Binding a YraN family protein with an antibody Fv

The target is a YraN family protein from Vampirovibrio. The site spans an N-terminal helix and a stretch of strand and loop near the C-terminus. All structures and binding effects here are computed, not measured.

Target: MSQAGNQTGHRGEQIAQLFLRQKGFRIEALNWRWGKNGEIDLVVFHPEVKLLAFVEVKTRKSLAQGSPQEAVDQKKIHQILSLAEAYLSTHPVSADVSIRFDVIAIYFPGGAQPANITHIESAFTSNDA

Starting Fv: VH: EVKLLESGPGLVAPSESLSITCTISGFSVEEYDVSWIRQPPGKGLEWLGVIDEKGKKSFNSLFKSRLSITRDNSKSQVFLEMDSLQTDDTAMYYCAKGIEYTLFDYWGQGTSVTVSS VL: EIVMTQSPKFMSTSIGDRVNITCKATQNVDFKLTWYQQKPGQSPQALIFLAFLRATGVPARFTGSGSGTDFTLTINNVKSEDLADYFCLQSVNERPTFGSGTKLEIK

The predicted pose of the binder on its target:
Amino acid sequence: MSQAGNQTGHRGEQIAQLFLRQKGFRIEALNWRWGKNGEIDLVVFHPEVKLLAFVEVKTRKSLAQGSPQEAVDQKKIHQILSLAEAYLSTHPVSADVSIRFDVIAIYFPGGAQPANITHIESAFTSNDA
Amino acid sequence: EVKLLESGPGLVAPSESLSITCTISGFSVEEYDVSWIRQPPGKGLEWLGVIDEKGKKSFNSLFKSRLSITRDNSKSQVFLEMDSLQTDDTAMYYCAKGIEYTLFDYWGQGTSVTVSS
Amino acid sequence: EIVMTQSPKFMSTSIGDRVNITCKATQNVDFKLTWYQQKPGQSPQALIFLAFLRATGVPARFTGSGSGTDFTLTINNVKSEDLADYFCLQSVNERPTFGSGTKLEIK
């Protein structure tokens, strides 16, 4: 098995995928990369509401403040927006499809402490860059 | 709205074959797994097998030699066939929507099958 | 084959009580455990998946915990509609197996 940090991130991505599929999303891309500019954790589409979402998955095993936390910082927001622009240029969507940027925050500590998941819809917009 | 509905023969004689149809609406059989589960009277649940979104099949090894699962994508139907029934095959038979074998989130109401002379 | 053993097999409880139902696996199933509720005369319904995540519409008084081989379903403030059979299911591999089941009766 991978190191503990890698296994926690892998579990977080699996949890996020199943959670989103339960909510009716289809997984369009997983760990989508554009050159050496980083990656988008999940790109998902909800066919009923015509929504394409770019999703950042945050997973923690140890809770510093007891909350799924942090807003995505400005540097990461800029990175995600740039990658999403590249994705859309190579995977065009029809004009009636809405675009959204979400965060899924997972606290998965193990042991006796409870795990939880928070889906932060519209965690940021293109105006936040 | 997701719905699954099982349709089967009700009564089957010993040594005969069983055929059950699962009719599906609200999701594509080419996007999600469909599993078959049974529940003998007053007992627990037994997973029988699955057909995944690509048409790949897996079966519980205890039943593998007697089971066949097929589907008709155009009719949104999945079929369970079981050979050589005995009285201990009497059960409620369910089809269920699955996600990567990890979750059966929607179940049919079940169809009762009695194996008796 | 991964065998899932539930405890207790039968439980009688009172409205307002806290109930724990356990499920133990013979092998590590990581976090890939689902709890199902089956009310009398009904098909099973998903209650908790991925060990801790409540299915849509499930009240907060149902919680799931554990990982690896030992899992617990907790029902806080038991209500009359909680009369049901409860089953765990592991799905870590391509042969899902159900637990033996727990029957919960309400006094």

Numbering is sequential along each chain. Each round makes one replacement in the template, the best design so far.

Round 1. Heavy T102P replaces a CDR-H3 threonine that grazes target L18. The binder is expected to bind more tightly, and this becomes the template. Proline has no lasting target contact, but light F49 gains target L18, and light R54 and T56 form backbone hydrogen bonds to target Q22. Heavy E31 loses its hydrogen bond to target R21. Proline may act indirectly, by stiffening the loop.

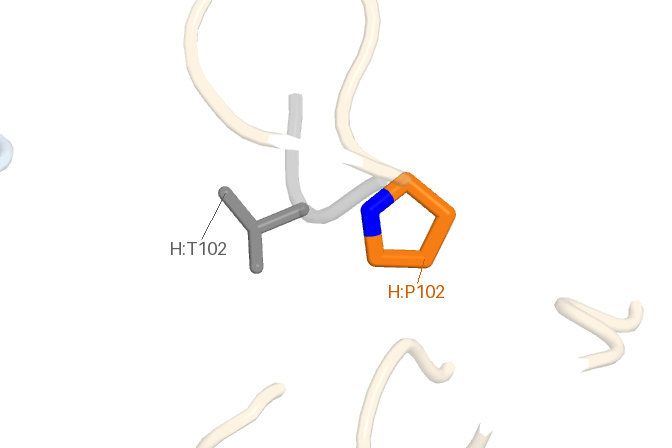
Heavy T102P, with the old binder laid onto the new pose and no target residue near enough to draw; close-ups show old side chains gray, new ones orange and target residues blue. Here and below, any dashes link polar atoms that lie close in one sampled model; the discussion ignores those that don't recur across predictions.

Round 2. Heavy I99L alters a CDR-H3 residue lying against target L18, R21 and Q22. Predicted binding is weaker than the template's. Leucine keeps these neighbors and adds a backbone hydrogen bond to R21, so the contacts do not explain the loss.

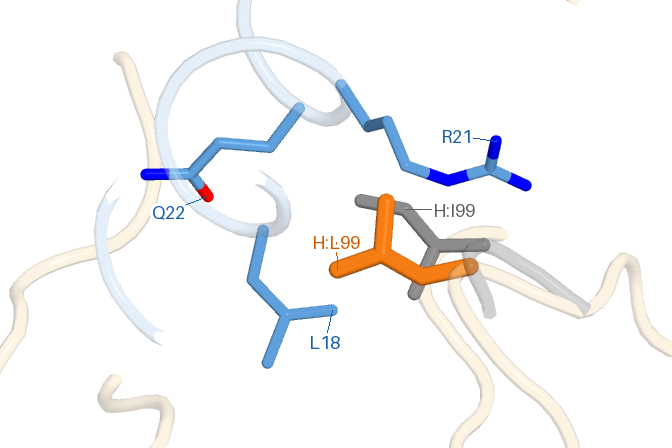
Heavy I99L beside target L18, R21 and Q22.

Round 3. Light F31L removes a CDR-L1 ring resting on target R11 and Q14. With this replacement, binding would probably be compromised. Leucine only brushes target R11 and I15, suggesting that its shape fits this part of the helix loosely.

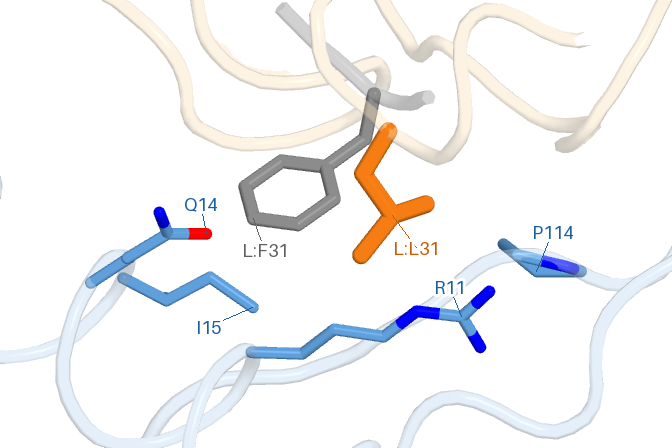
Light F31L with target R11, Q14, I15 and P114.

Round 4. Light A55Y enlarges a CDR-L2 alanine at the fringe of target Q22. In the model, it hurts binding badly. Tyrosine lies against Q22 and light L53 gains target I117, but light T56 loses its hydrogen bond to Q22 and light F31 leaves target Q14. The ring may crowd the loop out of position.

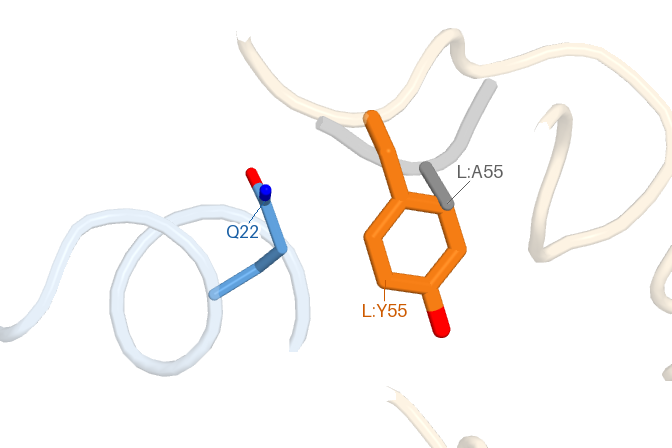
Light A55Y next to target Q22.

Round 5. Light F52R puts a charge in place of a CDR-L2 ring touching target I15, A115 and I117. Recognition of the target is predicted to deteriorate sharply. The Fv adopts another pose, with arginine against target Q22 and hydrogen bonded to its backbone. The nonpolar patch that held the ring probably accommodates a charge poorly.

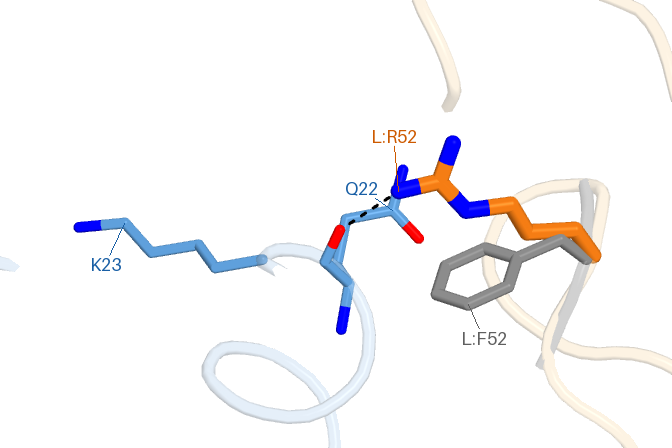
Light F52R with target Q22 and K23, the old binder laid onto the new pose.

Round 6. Light F31I revisits the phenylalanine on target R11 and Q14. Put simply, the modelled binder sticks more tightly, and it becomes the template. Isoleucine nestles against target R11 and I15, while light L50 gains target Q14 and light F52 loses I15. Since leucine fares poorly here, shape likely matters: branching close to the backbone may seat isoleucine better on the helix.

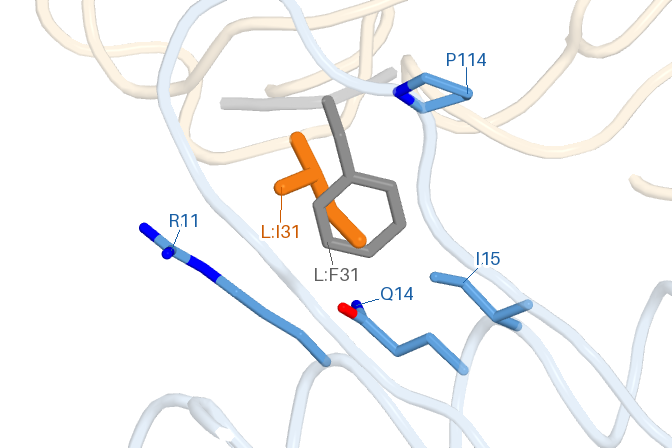
Light F31I with target R11, Q14, I15 and P114.

Round 7. Light F52Y adds a hydroxyl to the ring, which now touches target F108 and A115. The variant is expected to bind more tightly and is carried forward. Tyrosine keeps both partners and recovers target I15, spanning helix, strand and loop. No hydrogen bond to the target appears, so the benefit plausibly comes from ring placement, with the nonpolar face that arginine lacks preserved.

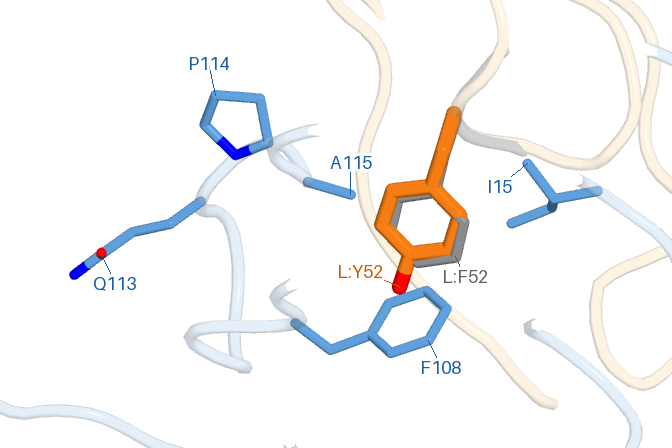
Light F52Y among target I15, F108, Q113, P114 and A115.

Round 8. Light L50W enlarges a CDR-L2 leucine seated on target Q14, I15 and L18. The computed complex is much weaker than the template's. Tryptophan retains Q14 and L18, but both it and light Y52 lose I15. Its rigid bulk probably disrupts the close fit around that residue.

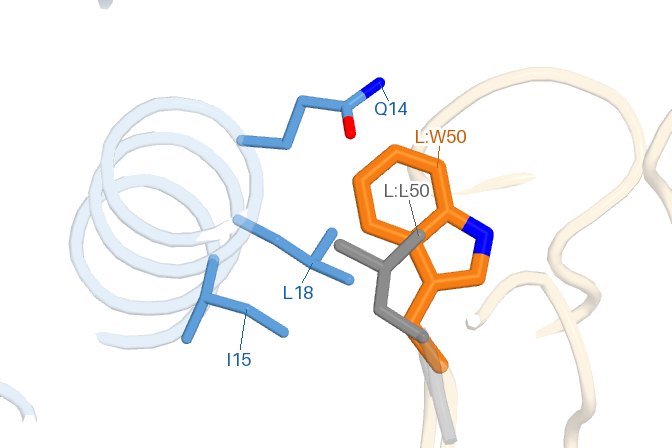
Light L50W with target Q14, I15 and L18.

Round 9. Light L53M lengthens a CDR-L2 side chain touching target L18 and F19. Binding would probably suffer. Methionine keeps both and also reaches target I15, Q22 and I117, while light G66 forms a backbone hydrogen bond with target G111. These broader contacts leave the result unexplained, though immobilizing a flexible side chain may carry a cost.

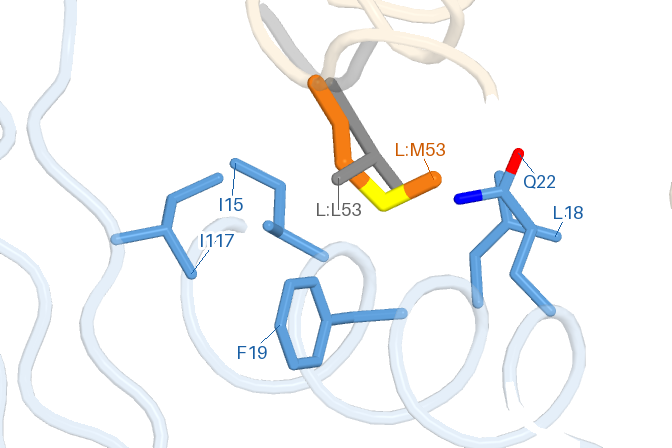
Light L53M among target I15, L18, F19, Q22 and I117.

Round 10. Heavy E100Y replaces the CDR-H3 glutamate that forms a salt bridge with target R21. In the prediction, this hurts binding. Tyrosine merely skims target L18 and R21, apparently too little to repay the lost charge pair.

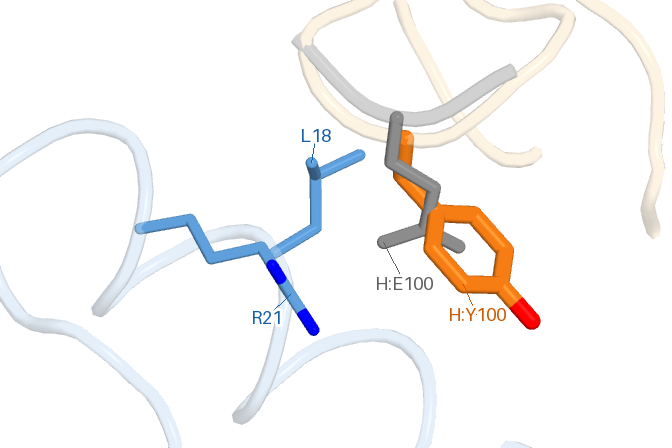
Heavy E100Y near target L18 and R21.

Round 11. Light D30F replaces the CDR-L1 aspartate that forms a salt bridge with target R11. Recognition is predicted to deteriorate greatly. The variant cannot be placed reliably, so its contacts are unknown. Phenylalanine cannot balance the arginine's charge, and the loss of that anchor is a plausible cause.

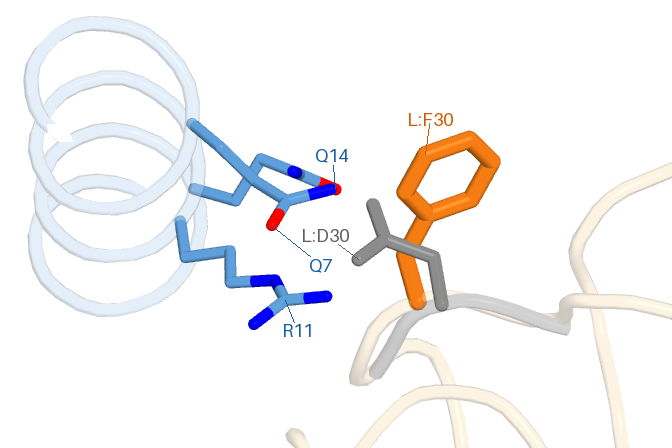
Light D30F with target Q7, R11 and Q14, the variant laid onto the template's pose.

Round 12. Light L50V shortens the leucine on target Q14, I15 and L18. The modelled binder sticks less tightly. Valine holds I15 and L18 but gives up Q14, which light I31 picks up. Taken with the tryptophan result, this suggests a space sized for leucine.

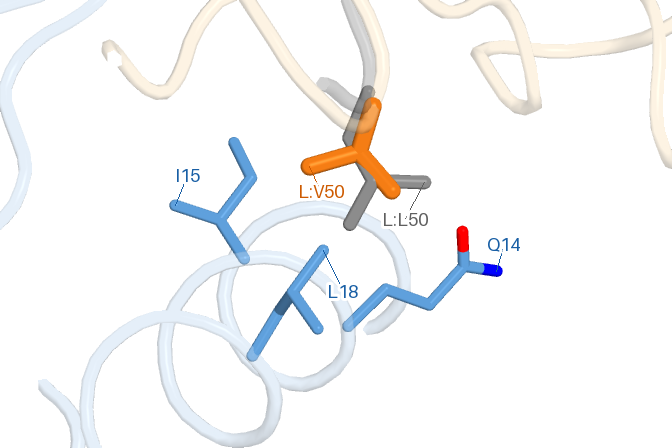
Light L50V with target Q14, I15 and L18.

Round 13. Heavy K57T changes a CDR-H2 lysine with no persistent target contact. The binder is expected to bind about as tightly, and the template stays. Threonine also remains clear of the target, which probably explains the indifference.

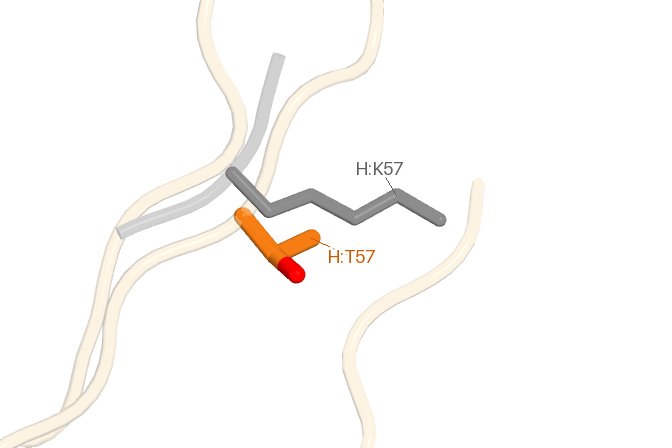
Heavy K57T, with no target residue near enough to draw.

Round 14. Light T56N alters a CDR-L2 residue with a backbone hydrogen bond to target Q22. The computed complex is about as tight as the template's, so threonine stays. Asparagine keeps that bond, leans on Q22 and adds a hydrogen bond to its backbone. The new polar contact may only offset interactions given up with water.

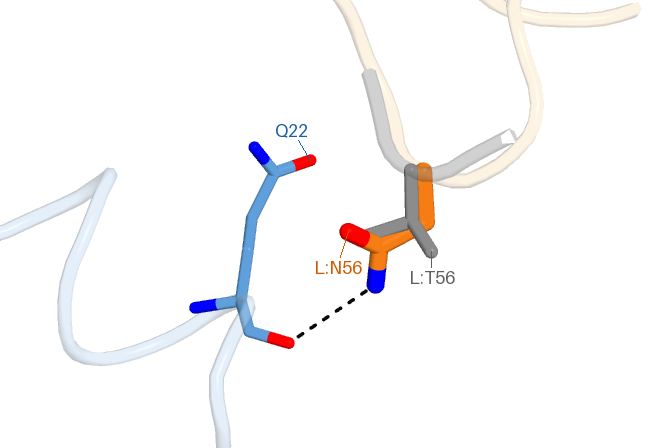
Light T56N beside target Q22.

The best design is that of round 7, carrying heavy T102P, light F31I and light F52Y. It is predicted to bind far better than the starting Fv, with a confidently modelled interface.

Final Fv: VH: EVKLLESGPGLVAPSESLSITCTISGFSVEEYDVSWIRQPPGKGLEWLGVIDEKGKKSFNSLFKSRLSITRDNSKSQVFLEMDSLQTDDTAMYYCAKGIEYPLFDYWGQGTSVTVSS VL: EIVMTQSPKFMSTSIGDRVNITCKATQNVDIKLTWYQQKPGQSPQALIFLAYLRATGVPARFTGSGSGTDFTLTINNVKSEDLADYFCLQSVNERPTFGSGTKLEIK

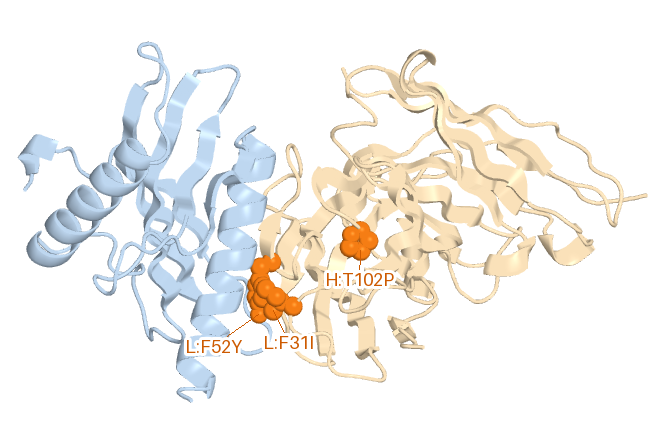
The final complex, target pale blue and binder pale orange, with side chains that differ from the start as orange spheres.

The predictions favor a binder that covers the target helix's nonpolar face and pairs acidic side chains with its flanking arginines: light D30 with target R11, and heavy E100 with target R21. Between them, target I15, L18 and F19 suit medium aliphatic residues of particular shapes, namely isoleucine at light 31 and heavy 99 and leucine at light 50 and 53. Light F49 and heavy L103 also cover target L18.

An aromatic ring at light 52, preferably tyrosine, joins target I15 to F108 and A115, while light framework residues T63 and S65 meet the neighboring target loop. Target Q22 takes backbone hydrogen bonds from light R54 and T56, which appear once heavy 102 is proline. The models disfavor aromatics in place of either acid, bulky rings at light 50 or 55, a shorter side chain at light 50, and arginine at light 52. Extra contacts alone do not reliably improve predicted binding.